Client: What surface does this antibody Fv cover on its target, a DUF2812 domain-containing protein?

The target sequence is: MNDIVFTLEFDDIYSNDRANKYLQKGWKLLHVGTKLVNSDEPADYETSYVVGANAEQYAEYQKEQEKIKSVEQDIEDWFDNN

The starting Fv is: VH: QVQLVQSGAEVKKPGASVKVSCKASGYTFDVFTIHWVRQAPGQGLEWMGYIVVFLGTTGYNEKFKGKATMTSDTSASTAYMELSSLRSDDTAVYYCARISYINDTVIAYWGQGTTVTVSS VL: DIVMTQSPSTLSASVGDRVTITCKASQSISKKLAWYQQKPGKAPKLLISDAKTLQSGVPSRFSGSGSGTEFTLTISSLQPDDFATYFCQQYKSYPLTFGQGTKLEIK

Co-folded model of the target and the binder:
Amino acid sequence: MNDIVFTLEFDDIYSNDRANKYLQKGWKLLHVGTKLVNSDEPADYETSYVVGANAEQYAEYQKEQEKIKSVEQDIEDWFDNN
Amino acid sequence: QVQLVQSGAEVKKPGASVKVSCKASGYTFDVFTIHWVRQAPGQGLEWMGYIVVFLGTTGYNEKFKGKATMTSDTSASTAYMELSSLRSDDTAVYYCARISYINDTVIAYWGQGTTVTVSS
Amino acid sequence: DIVMTQSPSTLSASVGDRVTITCKASQSISKKLAWYQQKPGKAPKLLISDAKTLQSGVPSRFSGSGSGTEFTLTISSLQPDDFATYFCQQYKSYPLTFGQGTKLEIK
């Protein structure tokens, strides 16, 4: 694990597209497998992708997520108050 | 506010093409997948496909492969869908839509729709 | 393709009624189901995701239930603003598919 300090797992219908997004940003593909994602009846299985970031990539990710969260939280707060 | 503002209504003859635009505002455009959905007059909703804006990659409903071409322009915060070789049964309202932030597998925010009418 | 079948196709009700709309999937979709409201000339509006999760800004009189192949949307006390067409939609697998719709009309 070449300096991996953070990982993301994607395990739904969109998982391949999201993994590819981070692979394009230079993150490492760490795992692809079949995962039980919901043990309710009936049991639910999906393909799971795990990608990993080094420290620089993680810092960029954190900045991006904070910016996105700020914008999207304001949108959700507006809908809740109207 | 998430806004998806689509181009205006189009009237076309059979065999023509049309390009519908979907201008996004109020959020980070390339973070969220854009879906396209159509609704023929008096009918239900039919999913056409999506574009992953960051990657420029698409996934099409098999029914619309060769009919629809989905693209985007990040510098203009705009998604596009081109319909080729129009037929009368392509008459419908066409919607662009963005996925939810909280549940990023579900369509949550819709444009106002673009009516495309194909008639001789 | 996963076929989504709604019932009834048309439902007549009065303000204050409790109404229930059913959606059946042709195969298990787990909880990957959304409900949309659409008024004439307007785009659909997301009401519920993951079968039961109420979208921000949606009145609490709306609720969803179900898992697997059978799902319901319930409006506990119908308001004038609720007369619309309702669609279920699965997002378990591509292609994404919608139910044919249920038109909720004033009695």

Consultant: It covers a mostly helical surface, rich in charged side chains with hydrophobic patches among them, and reaches onto nearby loops and strands. All structures and outcomes here are computed rather than measured, so experiments could tell a different story. Binder residues carry HC for the heavy chain or LC for the light chain, and unprefixed residues are the target's. Numbering runs sequentially along each chain, without an antibody scheme.

Client: LC Tyr94, in CDR-L3, rests against the target's Ile13. What does LC Y94L do?

Consultant: Predicted affinity is higher, and this mutant becomes the running best. Leucine keeps the contact with Ile13. Elsewhere, HC Asp104 gains a backbone hydrogen bond to Arg18, while LC Ser30 loses its bond to Asp44. An aliphatic side chain probably suits the hydrophobic Ile13 well.

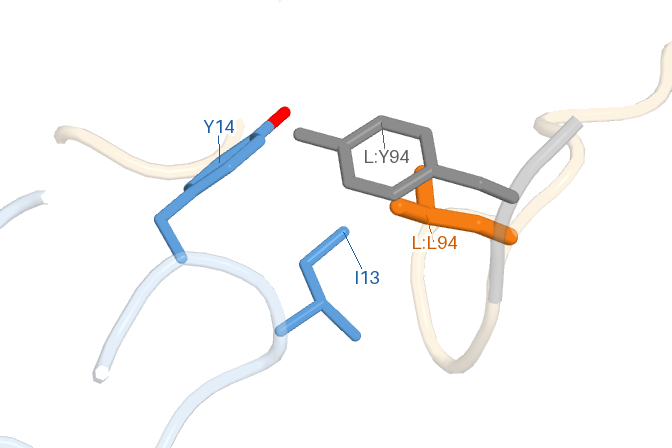
LC Y94L beside target Ile13 and Tyr14, with the old side chain gray, the new one orange and target residues blue. Throughout, dashed lines are the polar contacts of just the one model drawn; the discussion ignores those that don't recur across predictions.

Client: HC Ile102, in CDR-H3, lies against Glu76. How does HC I102S fare?

Consultant: Predicted affinity is about the same, so the running best keeps isoleucine. Serine hydrogen-bonds to Glu76, and that bond may just offset the packing it gives up.

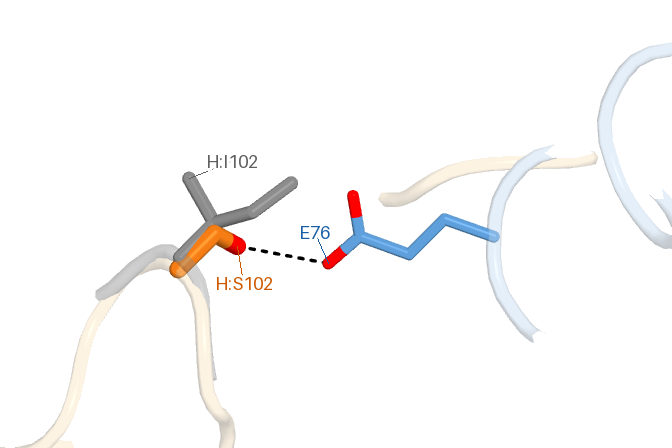
HC I102S with target Glu76.

Client: HC Asp104, in the same loop, meets Arg18 through packing, a salt bridge and that backbone bond, and it sits near the like-charged Asp12. What about HC D104Y?

Consultant: This mutant has higher predicted affinity, and the edit joins LC Y94L in the running best. Tyrosine only grazes Tyr14, Arg18, Gln65 and Ile68, while HC Thr105 gains a backbone hydrogen bond to Tyr14. Relief of the repulsion from Asp12 may outweigh the lost salt bridge.

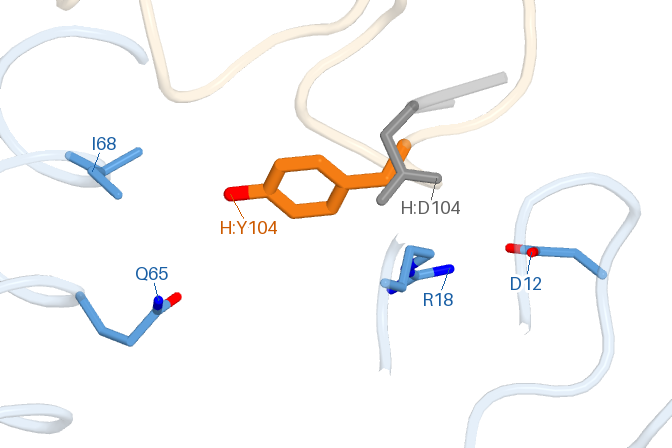
HC D104Y among target Asp12, Arg18, Gln65 and Ile68.

Client: HC Tyr101, also in CDR-H3, lies across Ile68, Lys69 and Glu72 on a target helix. What happens with HC Y101L?

Consultant: Predicted affinity is lower. Leucine reaches Ile68 and Glu72 but misses Lys69. The pose shifts, and contacts with Phe79 and Asp80 are lost too. The broad ring seems to help seat the binder along this helix.

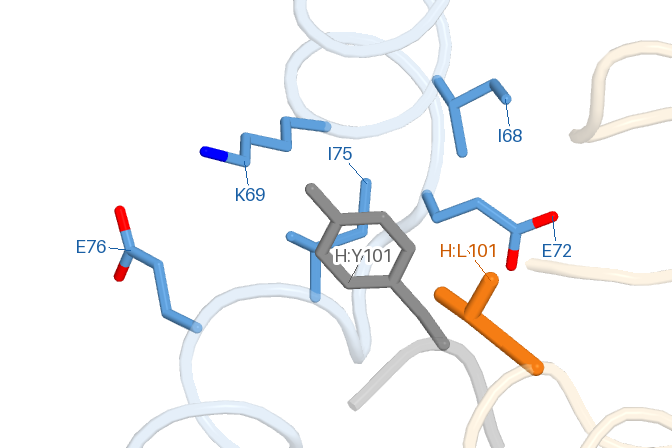
HC Y101L with target Ile68, Lys69, Glu72, Ile75 and Glu76.

Client: And HC Y101E, replacing the same tyrosine with an acid?

Consultant: Much lower predicted affinity follows, with no reliable pose to inspect. Glutamate plausibly sacrifices the ring's packing while bringing negative charge close to Glu72.

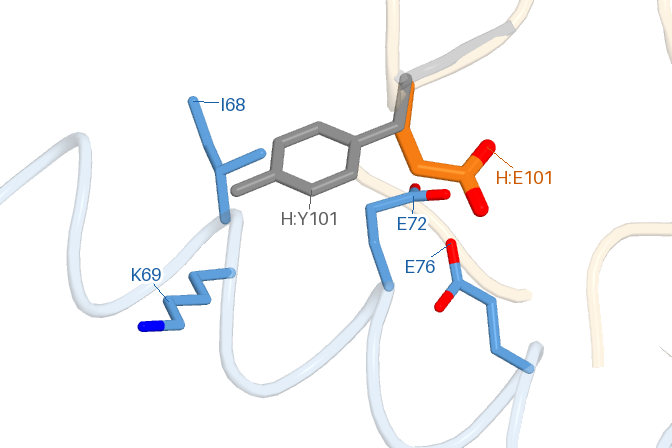
HC Y101E overlaid on the earlier design's pose, near target Ile68, Lys69, Glu72 and Glu76.

Client: What about a positive charge there, with HC Y101K?

Consultant: Predicted affinity is again far lower, and the binder's placement is uncertain. Since both charges fare poorly, the missing ring is the likelier common cause. Tyrosine stays.

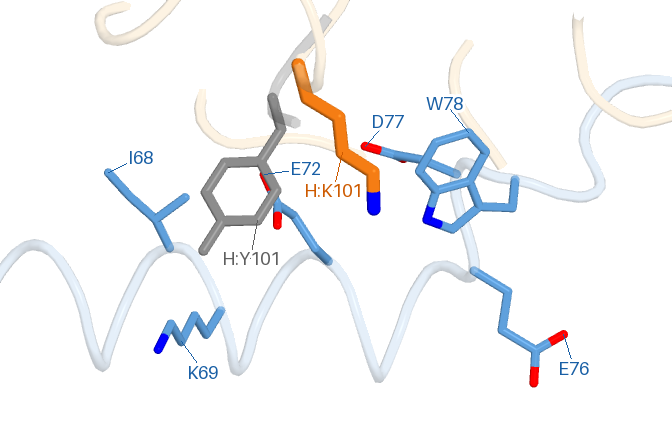
HC Y101K with target Ile68, Lys69, Glu72 and Glu76.

Client: LC Gln27, in CDR-L1, has no consistent contact with the target. What does LC Q27F give?

Consultant: It leaves predicted affinity essentially unchanged and is not kept. Phenylalanine finds no lasting partner either, so its hydrophobic surface apparently goes unused.

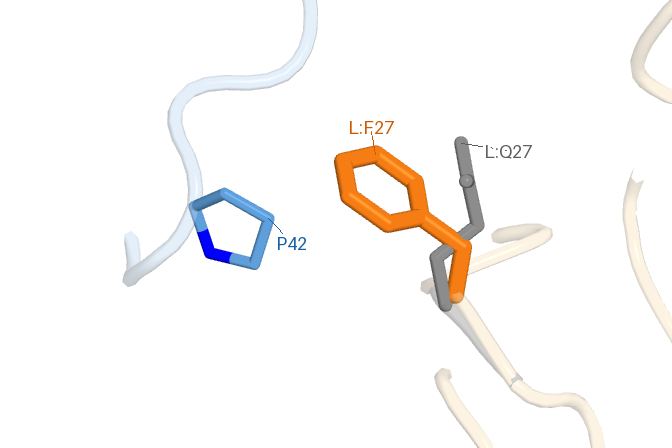
LC Q27F and target Pro42, with the old binder overlaid on the new pose.

Client: HC Leu55, in CDR-H2, leans on Asp17 and Asn20. How does HC L55Q compare?

Consultant: Its predicted affinity is lower than that of the running best. Glutamine hydrogen-bonds to Gln24, and contacts appear elsewhere with Tyr14 and Asp44. Leucine's packing may be worth more, because a polar side chain must give up bonds to water to make one to the target.

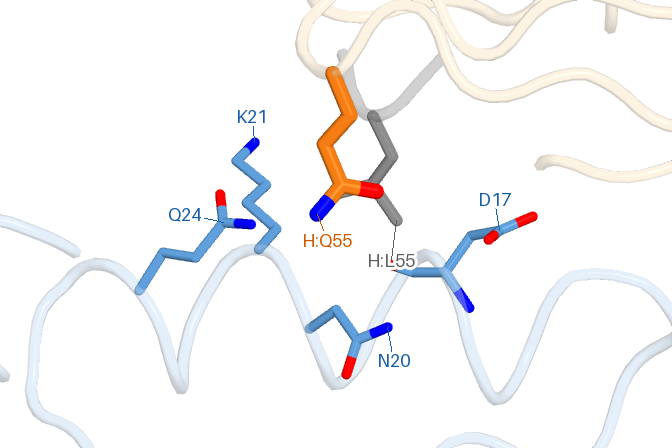
HC L55Q beside target Asp17, Asn20, Lys21 and Gln24.

Client: Its neighbour HC Phe54 sits against Lys21 and Lys25. What is the result of HC F54R?

Consultant: Predicted affinity is far lower, and no dependable pose emerges. The ring probably rests on the hydrocarbon stems of those lysines, whereas arginine would bring its positive charge near their positive tips.

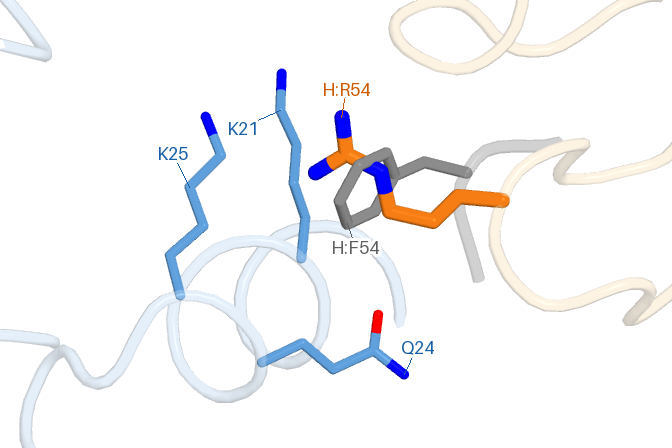
HC F54R with target Lys21, Gln24 and Lys25.

Client: HC Thr105, in CDR-H3, touches Asp12 and Tyr14, with a backbone hydrogen bond to the latter. What about HC T105K?

Consultant: The mutant is much lower in predicted affinity and cannot be placed with confidence. Lysine might seem a natural partner for Asp12, but a long chain may not fit where the compact threonine meets this target loop.

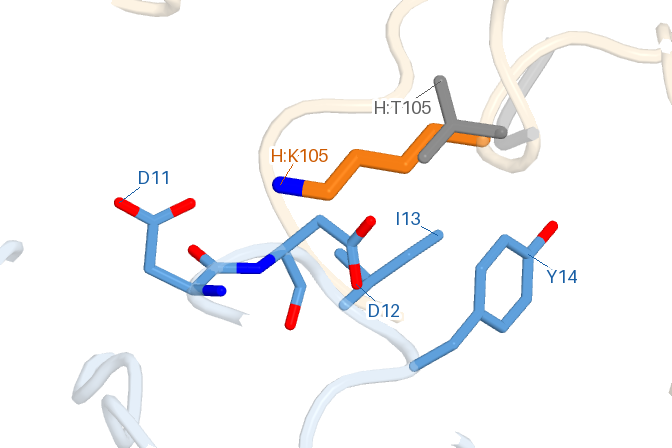
HC T105K overlaid on the earlier design's pose, beside target Asp11, Asp12, Ile13 and Tyr14.

Client: HC Val31, in CDR-H1, contacts Ile68. What does HC V31I change?

Consultant: Predicted affinity comes out lower, so valine stays. Isoleucine still touches Ile68, and LC Ser28 gains a hydrogen bond to Asp44. The contacts do not explain the decline.

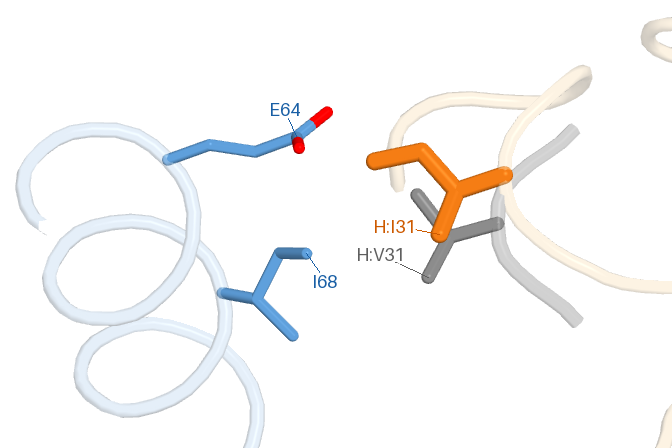
HC V31I with target Glu64 and Ile68.

Client: LC Ser56, in CDR-L2, lies against Glu76. How does LC S56Y do?

Consultant: Predicted affinity holds about level, and the edit is not carried forward. Tyrosine reaches Phe79 as well as Glu76, but neighbouring LC Gly57 loses its backbone hydrogen bond to Asp80. The gain and loss may cancel.

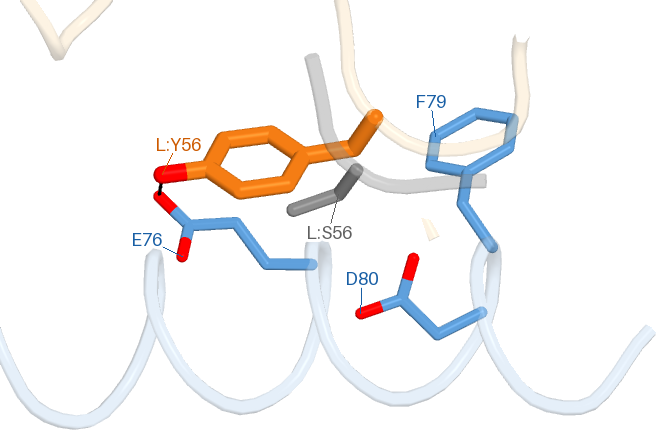
LC S56Y near target Glu76, Phe79 and Asp80.

Client: HC Val52, in CDR-H2, presses against Asp17. What follows from HC V52P?

Consultant: Lower predicted affinity. Proline only brushes Asp17, although HC Phe54 now touches that residue and HC Ile99 meets Tyr14. Besides loosening the direct contact, proline may constrain the backbone unfavorably.

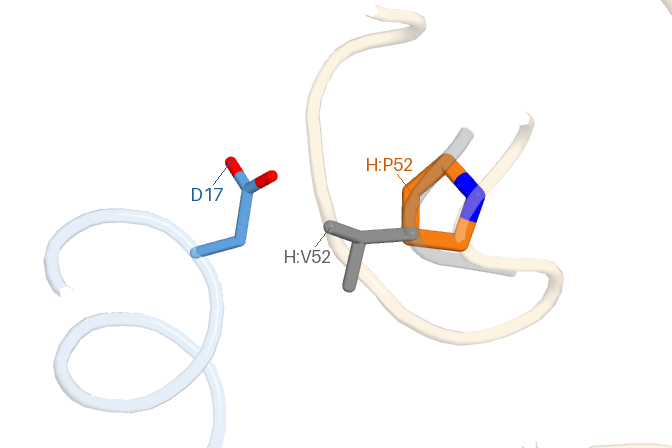
HC V52P beside target Asp17.

Client: Nearby, HC Tyr50 rests on Tyr14 and hydrogen-bonds to Asp17. And HC Y50F?

Consultant: Predicted affinity is far lower, with no trustworthy pose. The edit removes only a hydroxyl, which suggests that its bond to Asp17 is an important anchor.

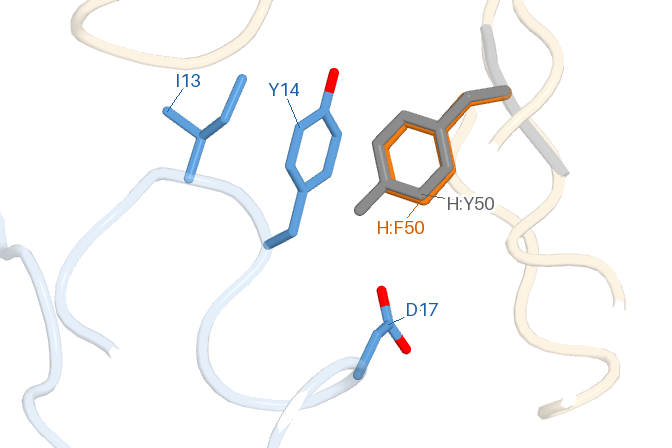
HC Y50F overlaid on the earlier design's pose, with target Ile13, Tyr14 and Asp17.

Client: In the running best, HC Ile102 makes only glancing contact with Glu76. What does HC I102R do?

Consultant: Predicted affinity is much higher, and the edit joins LC Y94L and HC D104Y in the running best. Arginine forms a salt bridge with Glu76 and a hydrogen bond to Gln73. HC Tyr104 settles onto Tyr14 and Arg18, and LC Leu94 reaches Tyr14, while HC His35 lets go of Tyr14 and HC Leu55 of Asp17. Serine also bonded to Glu76 without a benefit, so charge and reach probably make the difference.

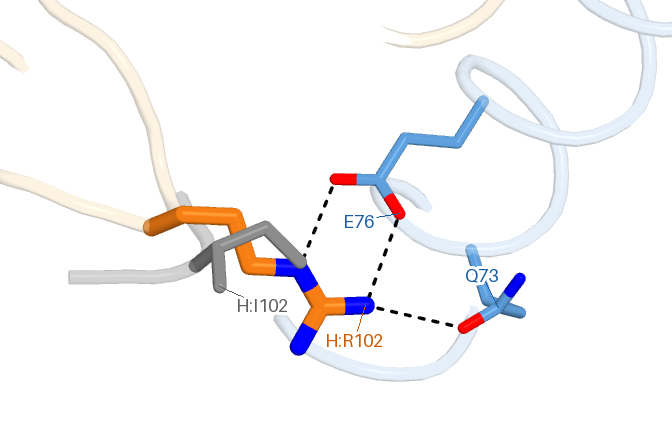
HC I102R with target Gln73 and Glu76.

Client: HC Tyr101 still spans Ile68, Lys69 and Glu72. How does HC Y101I fare on this background?

Consultant: It gives far lower predicted affinity. Isoleucine retains only Glu72. HC Phe32 also loses Glu72, HC Gln1 loses Trp78, and HC Arg102 no longer bonds to Gln73. As with leucine, hydrophobicity alone seems no substitute for the ring's breadth.

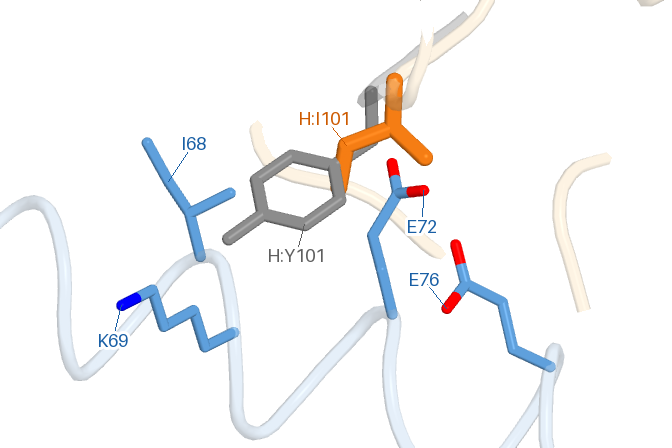
HC Y101I beside target Ile68, Lys69, Glu72 and Glu76.

Client: HC Arg98, at the base of CDR-H3, forms a salt bridge with Glu72. What about HC R98G?

Consultant: Here predicted affinity is much lower, and the pose is unresolved. Glycine cannot make the salt bridge, and its flexibility may also loosen the loop.

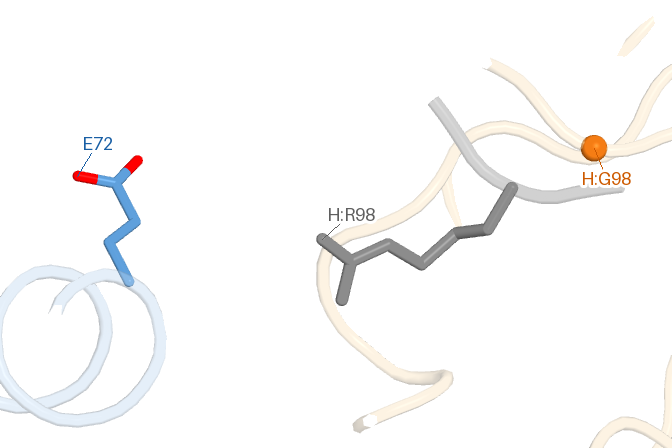
HC R98G with target Glu72.

Client: HC Tyr109, at the other end of that loop, sits against Phe79. What happens with HC Y109D?

Consultant: Predicted affinity is far lower, with no convincing bound arrangement. Aspartate removes an aromatic contact and probably adds repulsion from a helix bearing Glu76 and Asp80.

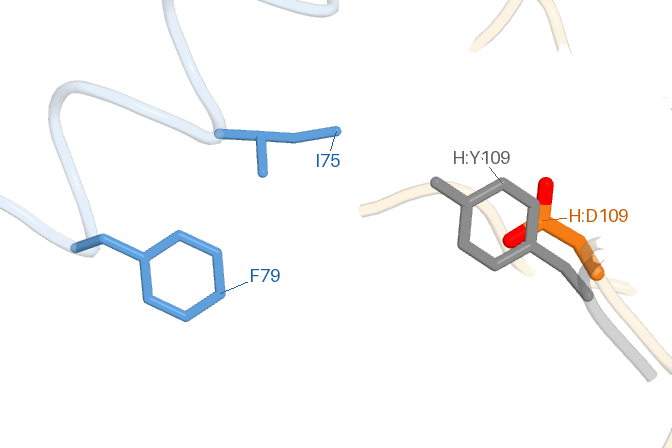
HC Y109D near target Ile75 and Phe79.

Client: Which design ranks best overall?

Consultant: The one combining LC Y94L, HC D104Y and HC I102R. Its predicted affinity is far higher than the starting design's, and its interface is modelled with confidence.

Its sequence is: VH: QVQLVQSGAEVKKPGASVKVSCKASGYTFDVFTIHWVRQAPGQGLEWMGYIVVFLGTTGYNEKFKGKATMTSDTSASTAYMELSSLRSDDTAVYYCARISYRNYTVIAYWGQGTTVTVSS VL: DIVMTQSPSTLSASVGDRVTITCKASQSISKKLAWYQQKPGKAPKLLISDAKTLQSGVPSRFSGSGSGTEFTLTISSLQPDDFATYFCQQYKSLPLTFGQGTKLEIK

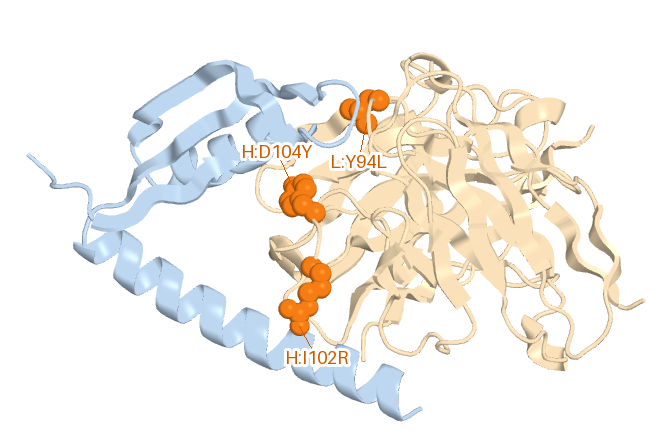
The whole final complex, with the target pale blue, the binder pale orange and the side chains changed by LC Y94L, HC D104Y and HC I102R as orange spheres.

Client: What does this target want from a binder?

Consultant: Along the acidic helix, the predictions favor HC Arg98 facing Glu72 and HC Arg102 facing Gln73 and Glu76. They favor aromatic rings at HC Tyr101, across Ile68, Lys69 and Glu72, and at HC Tyr109, against Phe79.

On the other helix, they favor the hydroxyl of HC Tyr50 for Asp17, with nonpolar packing from HC Val52, HC Phe54 and HC Leu55. Around the loop from Asp12 to Tyr14, they prefer an aliphatic LC Leu94, a compact HC Thr105 and a neutral HC Tyr104 over an acid.

They argue against replacing the anchoring rings with charged side chains, putting like charges together, or enlarging HC Val31. An added hydrogen bond or extra bulk does not by itself bring higher predicted affinity, so match both charge and shape to the local surface.